How do you hold on to a patch of protein where greasy side chains lie among glycines, acids and amides? That was the problem at this site on the bacterial twitching motility protein PilT, where the ends of several helices meet their adjoining loops. A binder had to cover nonpolar surface while satisfying any polar groups it buried. Everything said here about structures and binding was predicted by computer, and none of it was measured.

The target sequence was: MRLLVDSHVLLWWLEGGPGLSPAAFEAMADGANELFLSAASVWELSIKQSVGKLRVDVDLRAHAGEQGFTELPVTGAHASVVRDLPFHHKDPFDRMLVAQARVEGLTLVTADPALRAYDVAILPATG

The starting design, a 64-residue minibinder, was: SAETERERAERIKAEYIRALRELRRLKAAGNPADEARIKALQIEIRMLKGKLDREEYREVLRAV

A model of the two together, with the target as the first chain:
């Protein structure tokens, strides 16, 4: 599988996986699967750090890189797809991840049940 | 012949620490010839993490 994680899943994984379902944890630990981290998620987390809503003592990108995450840039093709997405969800970061998963053929790892309304492959991150 | 769960965990933590130190060394060296080795180490580290519980993983992070 080619797995695109959202920002919550990344944080849970880097903390050792306490929020992740056994199925999501096993999929992310499986070396046959590719892991992706979107620049949109890096941006979302950077905003939270800058306004004091997230305190992390480590370089999140460096730690993700050590665990084989491929960073996925946001392209114009990704951004254009957001225009045509049904309005099931309002969060611009989540809508970008849906767009990227559609364009790149990725499975989105998320706990947000609202994203299941989109025509993308979903691996539930929780329970 | 049964390795205890504690002995297995200590072995896996040691393997993880060694792999992570080597990965950091190769990345710091910046030699393009090491790209395949770096990728193999990244996969190994992720698989080793999958074999540790949360506290064991946190012990690895404290050791490096």
């Amino acid at each position: 599988m080619r797995l695109l994680v959202d920002s919550h899943v990344l944080l849970w994984w880097l903390e050792g996986g306490p929020g992740l379902s056994p199925a999501a944890f096993e999929a992310m630990a499986d070396g046959a699967n590719e892991l992706f981290l979107s620049a949109a998620s890096v941006w979302e987390l950077s905003i939270k750090q800058s306004v004091g809503k997230l305190r992390v003592d480590v370089d999140l990108r460096a730690h993700a890189g050590e665990q084989g995450f491929t960073e996925l840039p946001v392209t114009g093709a990704h951004a254009s797809v957001v225009r045509d997405l049904p309005f099931h969800h309002k969060d611009p970061f989540d809508r970008m991840l849906v767009a990227q998963a559609r364009v790149e053929g990725l499975t989105l790892v998320t706990a947000d049940p609202a994203l299941r309304a989109y025509d993308v492959a979903i691996l539930p991150a929780t329970g | 012949s049964a390795e205890t769960e504690r002995e297995r965990a200590e072995r896996i933590k040691a393997e993880y620490i060694r792999a992570l130190r080597e990965l950091r060394r190769l990345k710091a060296a910046g030699n393009p010839a090491d790209e395949a080795r770096i990728k193999a180490l990244q996969i190994e580290i992720r698989m080793l993490k999958g074999k540790l519980d949360r506290e064991e993983y946190r012990e690895v992070l404290r050791a490096v």

The binder's first helix presented Leu20, Leu23 and Arg24 to target Glu66. Its second contributed Gln42, Ile43, Arg46, Met47 and Lys49, reaching target Trp13, the Met28 to Leu35 stretch and the residues around Gln67. Its third brought Arg54 and Tyr57 to the target's Leu14 to Pro18 segment. A script chose the mutations, all in the binder, and each mutant was built from and compared with the current lead, initially the starting design.

The first mutant combined L23I with Y57K, and predicted affinity fell steeply. Binder Leu23 had rested against target Glu66, while binder Tyr57 had hydrogen-bonded to target Gln67 and the Leu14 backbone. Lysine has no ring to lay over the surface, and isoleucine branches closer to the helix than leucine. No reliable complex emerged, so neither change could be singled out.

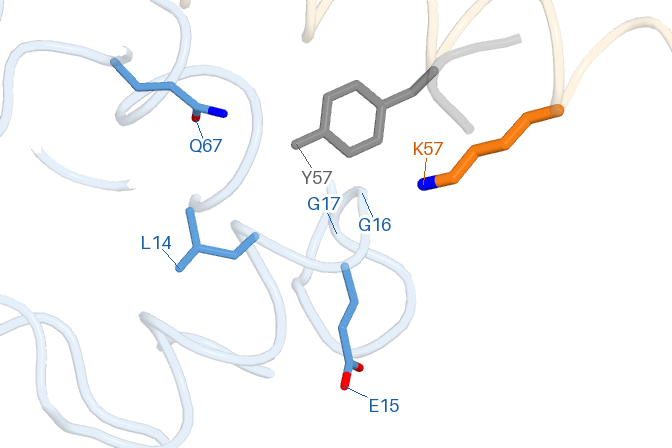
Y57K laid onto the earlier pose near target Leu14, Glu15, Gly16 and Gln67, with the old side chain gray, the new one orange and target residues blue. Here and below, any dashes link polar atoms that lie close in one sampled model; the text follows the consensus of the predictions, so the two can differ.

K49L with G50W was predicted to be damaging. Binder Lys49 had hydrogen-bonded to target Gln67 and the Trp13 backbone, whereas leucine, with no side-chain donor, merely leaned on Gln67. The new tryptophan covered target Phe25, Glu26 and Ala29, far more than glycine had reached. That extra surface may not have repaid the lost polar bonds.

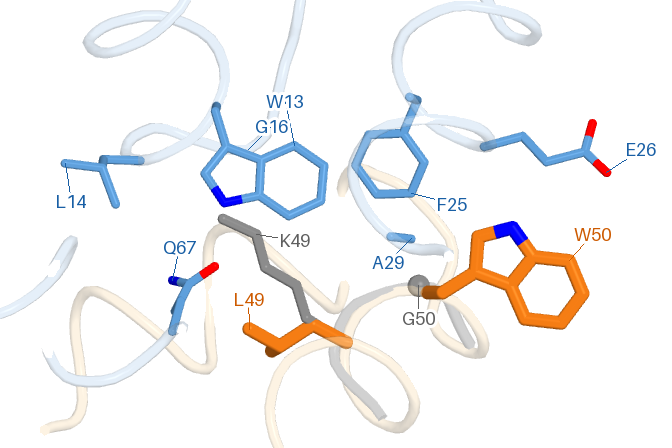
K49L and G50W beside target Trp13, Phe25, Glu26, Ala29 and Gln67.

Predicted affinity also fell with Y16F and G50Q. Removing the hydroxyl at binder position 16 ended a faint contact with target Gln67, and the glutamine at 50 settled against target Phe25 and Ala29. The contacts offered no clear explanation, although placing an amide against nonpolar groups can carry a desolvation cost.

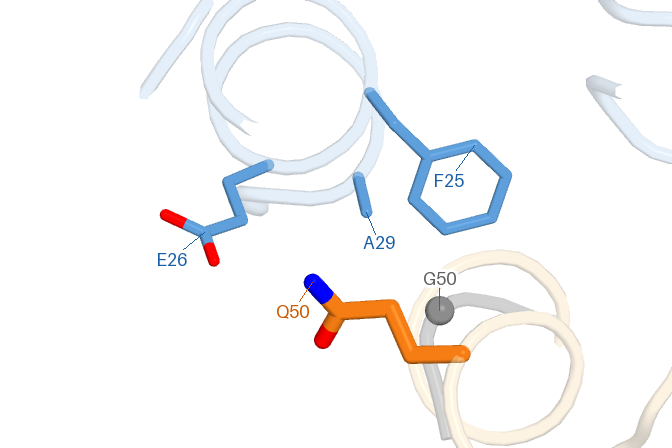
G50Q near target Phe25, Glu26 and Ala29.

Pairing L23F with Q42M was predicted to be severely damaging, and the binder could no longer be placed with confidence. Binder Gln42 had hydrogen-bonded to the backbone of target Gly65 and lain against Gly68. Methionine cannot donate that bond, and phenylalanine may have been too bulky for the space beside target Glu66.

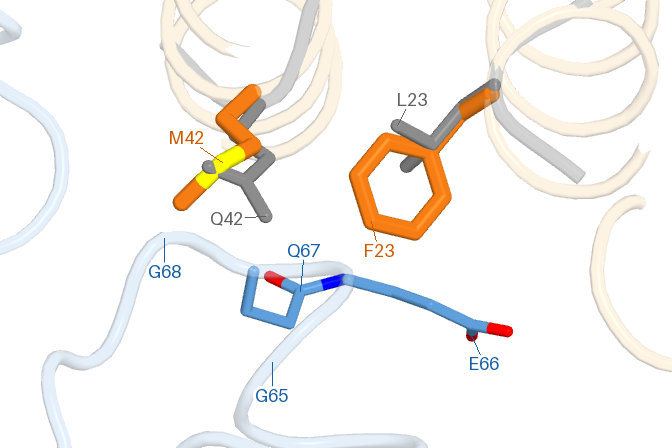
Q42M and L23F by target Gly65, Glu66, Gln67 and Gly68.

With L23N and Y57V, predicted affinity dropped sharply, again without a trustworthy complex. Asparagine put a short polar group where leucine had met target Glu66. Valine had neither the reach nor the hydroxyl with which binder Tyr57 had engaged target Leu14 and Gln67. Either loss could have been responsible.

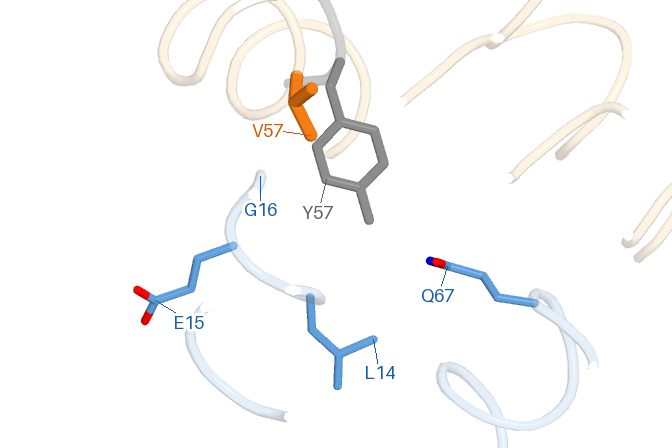
Y57V near target Leu14, Glu15, Gly16 and Gln67.

R24G plus M47I lowered predicted affinity. Glycine removed the salt bridge from binder Arg24 to target Glu66, and it also tends to weaken a helix. Isoleucine preserved methionine's contact with target Gly31, though binder Lys49 lost its bond to target Gln67. The missing charge pair seemed the likelier cause.

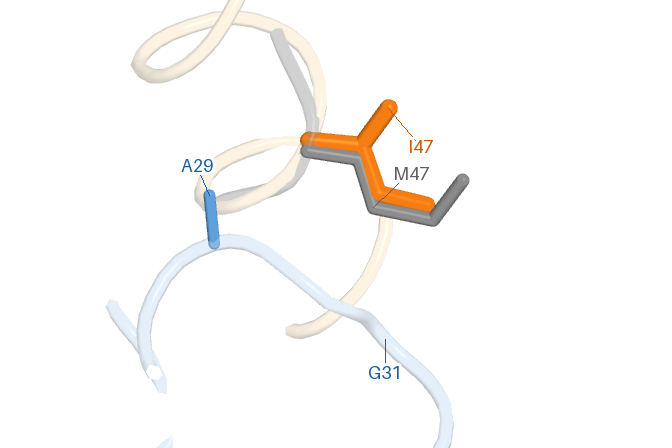
M47I next to target Ala29 and Gly31.

The triple mutant Q42M, R46K and M47I was predicted to be highly damaging. Binder Arg46 had lain among target Trp13, Met28, Ala29 and Leu35, hydrogen-bonding to the backbone at Met28, Asp30 and Asn33. Lysine kept the charge but only rested against target Gly31, suggesting that the broad guanidinium group, with its several donors, mattered. The binder also shifted, with Met42 just grazing target Gly65 and Ile47 out of steady contact.

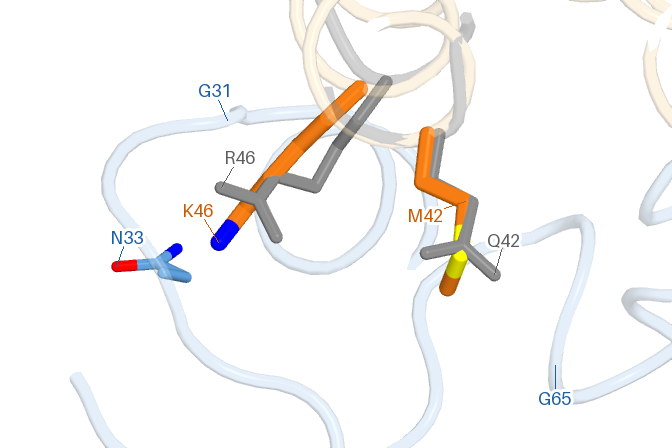
R46K and Q42M near target Gly31, Asn33 and Gly65, with the old binder laid onto the new pose.

L23E and R46W together brought a large fall in predicted affinity, leaving the binding geometry uncertain. Glutamate would have put a negative charge beside target Glu66. Tryptophan, rigid and carrying a lone donor, was unlikely to reproduce arginine's network with the target's Met28 to Asn33 backbone.

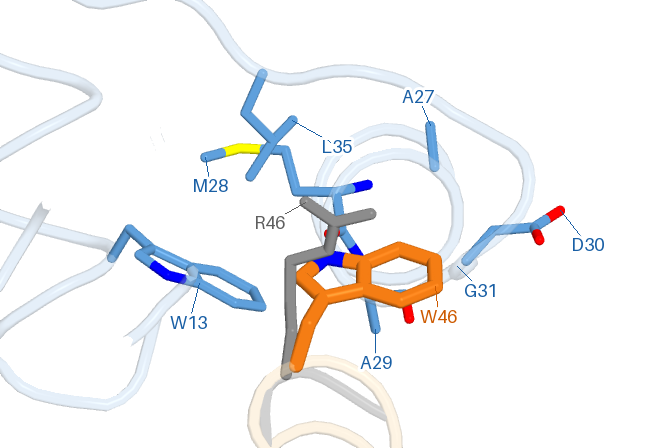
R46W laid onto the earlier pose near target Trp13, Met28, Asp30, Gly31 and Leu35.

When K49R was combined with R54H, predicted affinity rose, and this mutant became the current lead. Binder Arg49 kept the bond to the target's Trp13 backbone and lay against both Trp13 and Phe25, as suits a flat cation among aromatic rings. It gave up lysine's bond to target Gln67, which gained binder Tyr16 as a partner. At 54, arginine had only touched target Pro18, but histidine added hydrogen bonds to the backbone of Gly16 and Gly17. Either mutation, or both, could have supplied the gain.

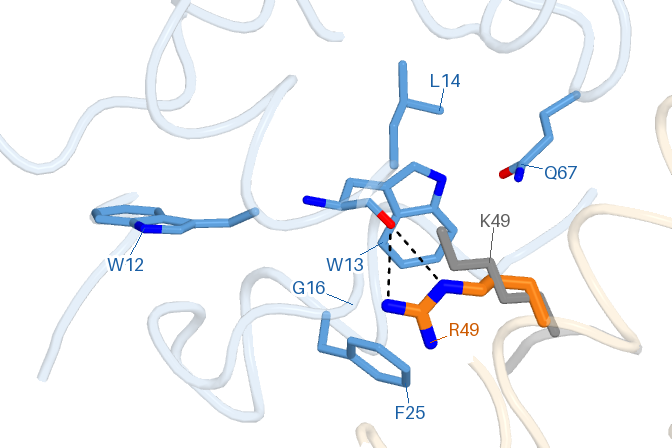
K49R among target Trp13, Leu14, Gly16, Phe25 and Gln67.

R24K with G50T was predicted to be strongly damaging. Although still positive, binder Lys24 made no lasting contact with target Glu66. Threonine pressed against target Trp13 and Phe25, while binder Arg46 lost touch with target Met28 and binder Met47 with target Gly31. A side chain at 50 may have propped the helix away from the surface, which would also fit the tryptophan and glutamine results.

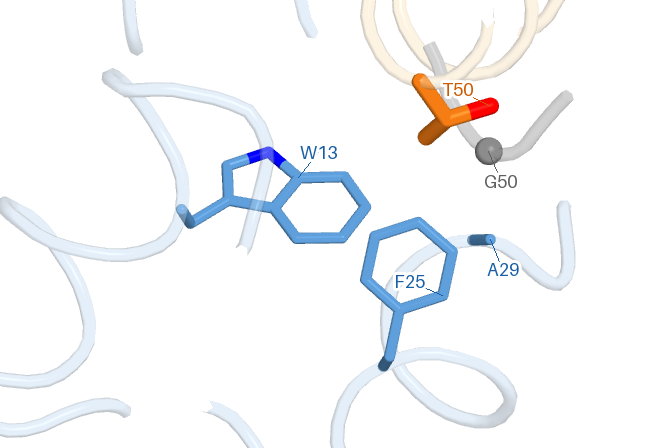
G50T beside target Trp13, Phe25 and Ala29.

Y16M and D53S were predicted to be advantageous, and both were carried into the current lead. Methionine surrendered binder Tyr16's bond to target Gln67, and position 53, in a binder loop, had no steady target contact before or after. Next to it, binder His54 gained a bond to the target's Glu15 backbone and moved off Gly17. The benefit may have come from such indirect adjustments, but the contacts did not establish that.

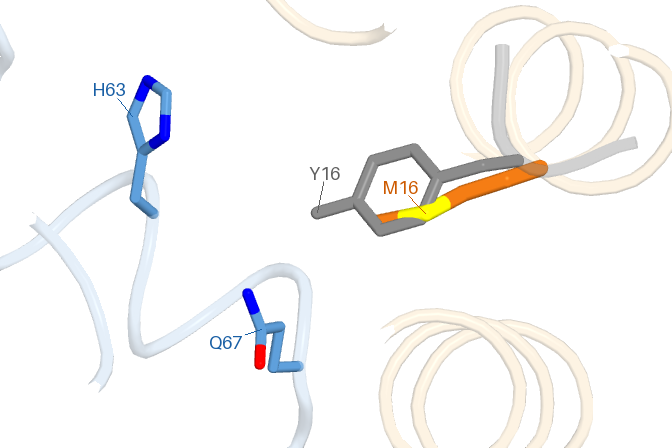
Y16M near target His63 and Gln67.

Adding A2P, E56Q and L61N raised predicted affinity again, so the current lead took on all three. Binder positions 2 and 56 had no steady target contact in either form, and Asn61 lay against target His63 as leucine had. Losing a negative charge might have helped near an acidic site, but the contacts left this improvement unexplained.

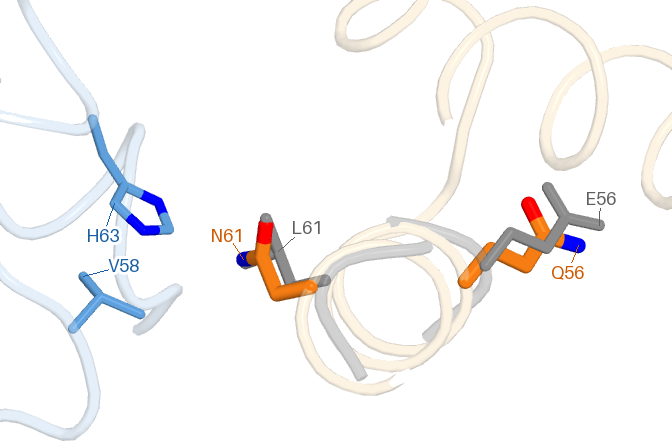
L61N and E56Q with target Val58 and His63.

Predicted affinity fell a long way with L20V, R24K and R49Y. Binder Val20 and Lys24 only brushed target Glu66, so the salt bridge was gone. Tyrosine bonded to the backbone of target Trp13 and Leu14, but it lacked arginine's charge and its contact with Phe25. Binder Tyr57 also lost its hold on target Leu14 and Gln67, so the cost was probably spread across the interface.

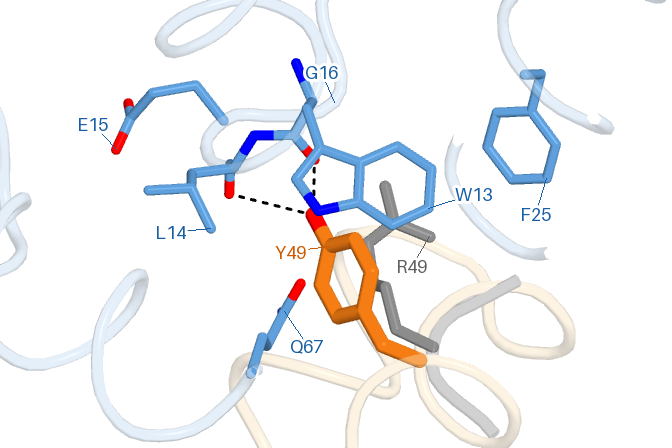
R49Y among target Trp13, Leu14, Phe25 and Gln67.

I43M with R49K was predicted to be very damaging. Binder Met43 touched target Gly31 as isoleucine had, and lysine bonded to target Gln67 and the Trp13 backbone. Elsewhere, binder Arg46 lost its bond to the target's Gln67 backbone, and binder Gln42 and Met47 lost contact with target Glu66 and Gly31, respectively. The result fitted a preference for arginine at 49, although the local contacts hardly explained its size.

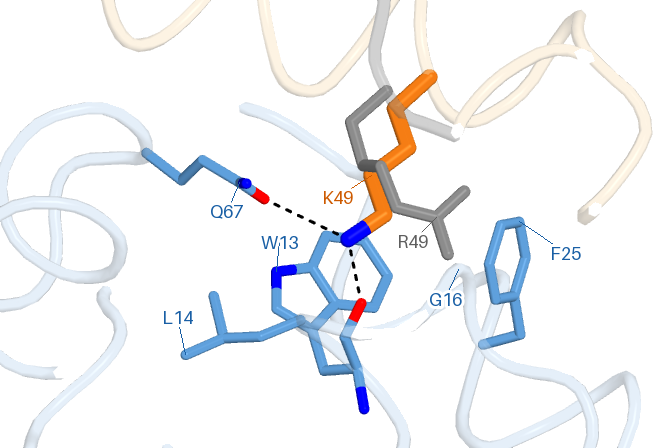
R49K near target Trp13, Gly16, Phe25 and Gln67.

The combination of L20I, M47V and H54Q was predicted to be tolerated, with affinity about unchanged, and the current lead was kept. Binder Ile20 and Val47 made only glancing contacts with target Glu66 and Gly31, respectively, suggesting some latitude at both positions. Glutamine, a hydrogen-bonding residue like histidine, still lay against target Glu15 and Gly16 and kept the Glu15 backbone bond, though not the one to Gly16.

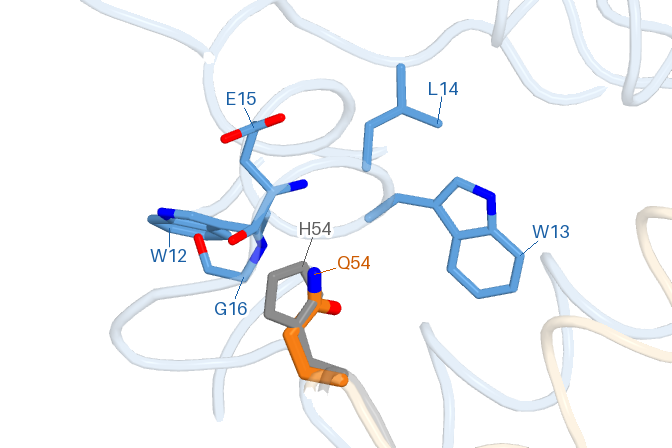
H54Q alongside target Leu14, Glu15 and Gly16.

L20Q and R24N reduced predicted affinity. Binder Gln20 added a hydrogen bond to target Glu66, but the short, neutral Asn24 made no steady contact. A neutral hydrogen bond apparently could not stand in for arginine's salt bridge.

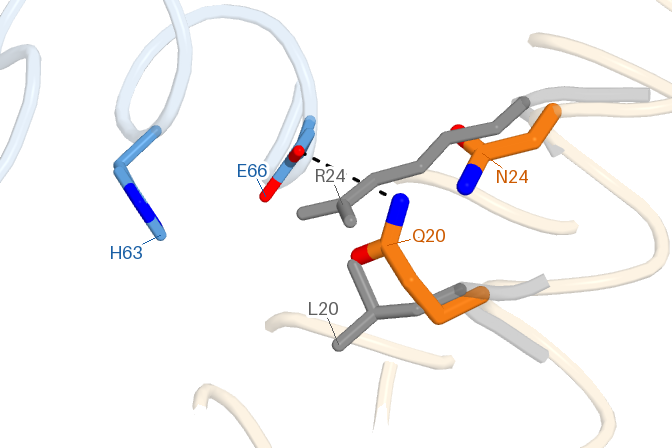
L20Q and R24N near target His63 and Glu66.

For I45V with R46I, the predicted fall in affinity was large, and no dependable complex was found. Binder Ile45 had only skimmed target Glu66 and Gln67. Binder Arg46, in contrast, bonded to the target backbone at Met28, Asp30, Asn33 and Gln67 in the current lead. An isoleucine side chain can make no such bonds, so R46I was the stronger suspect.

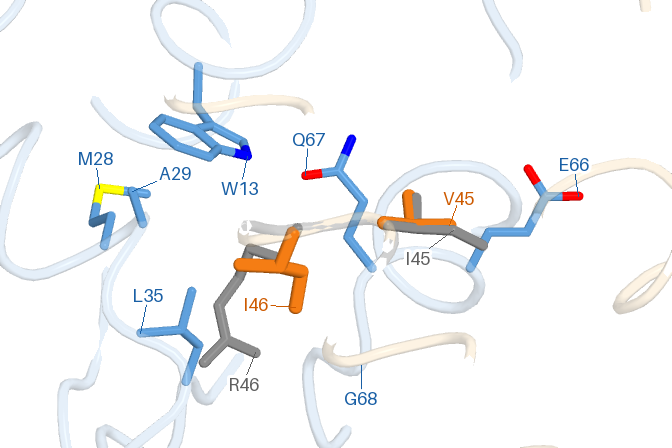
R46I and I45V laid onto the earlier pose near target Met28, Leu35, Glu66 and Gln67.

L20Y together with R46D was predicted to be deeply damaging, and the binder's position was again unresolved. Aspartate would have offered a short, negative side chain to target backbone carbonyls that had been accepting bonds from arginine. Tyrosine may also have crowded target Glu66, where leucine had fitted.

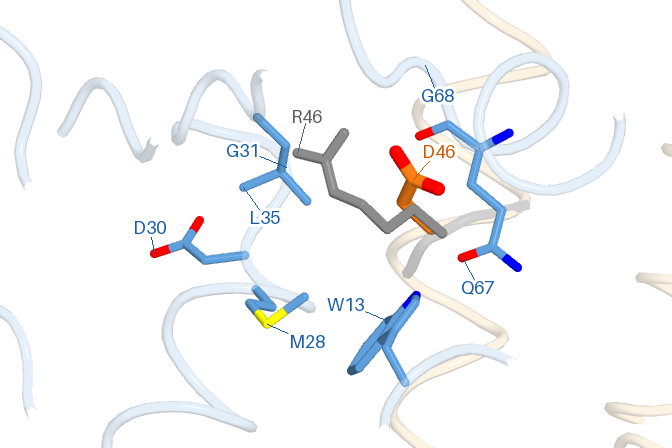
R46D laid onto the earlier pose near target Met28, Asp30, Leu35 and Gln67.

The best design overall therefore carried A2P, Y16M, K49R, D53S, R54H, E56Q and L61N. Its predicted affinity was far above that of the start, and its interface was modelled with confidence.

Its sequence was: SPETERERAERIKAEMIRALRELRRLKAAGNPADEARIKALQIEIRMLRGKLSHEQYREVNRAV

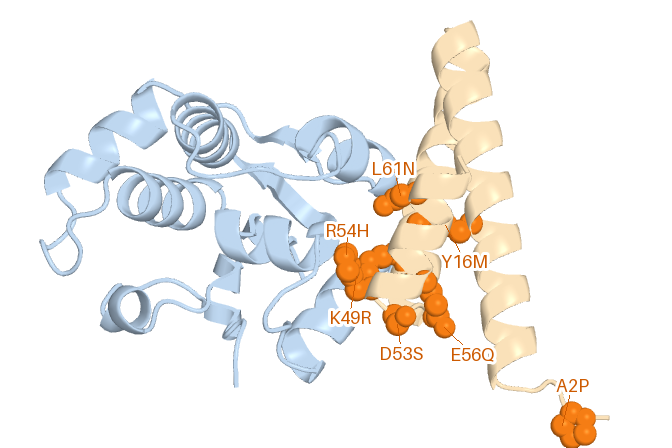
The whole final complex, with the target pale blue, the binder pale orange and the side chains that differ from the start as orange spheres.

Since no mutation was tested alone, the preferences at individual positions remained inferences. The predictions favored a binder that answered the target's exposed backbone with hydrogen-bond donors, above all Arg46, which tied the Met28 to Asn33 stretch to Gln67. They also favored binder Arg49 against target Trp13 and Phe25, and binder Arg24 paired with target Glu66. Every mutant that replaced one of these arginines had lower predicted affinity, even when the replacement was lysine.

Around that core, the favored binder had Leu23 beside target Glu66, Gln42 bonded to the target's Gly65 backbone, and Tyr57 spanning target Leu14 and Gln67. Histidine or glutamine served at 54, facing the target's Glu15 and Gly16 backbone. Medium-sized nonpolar side chains suited binder position 20 near target Glu66 and positions 43 and 47 over target Gly31, while asparagine was accepted at 61 beside target His63. The predictions argued against swapping out Leu23, removing the Tyr57 ring, putting acids at 23 or 46, or adding a side chain at binder Gly50, however much new surface it seemed to cover.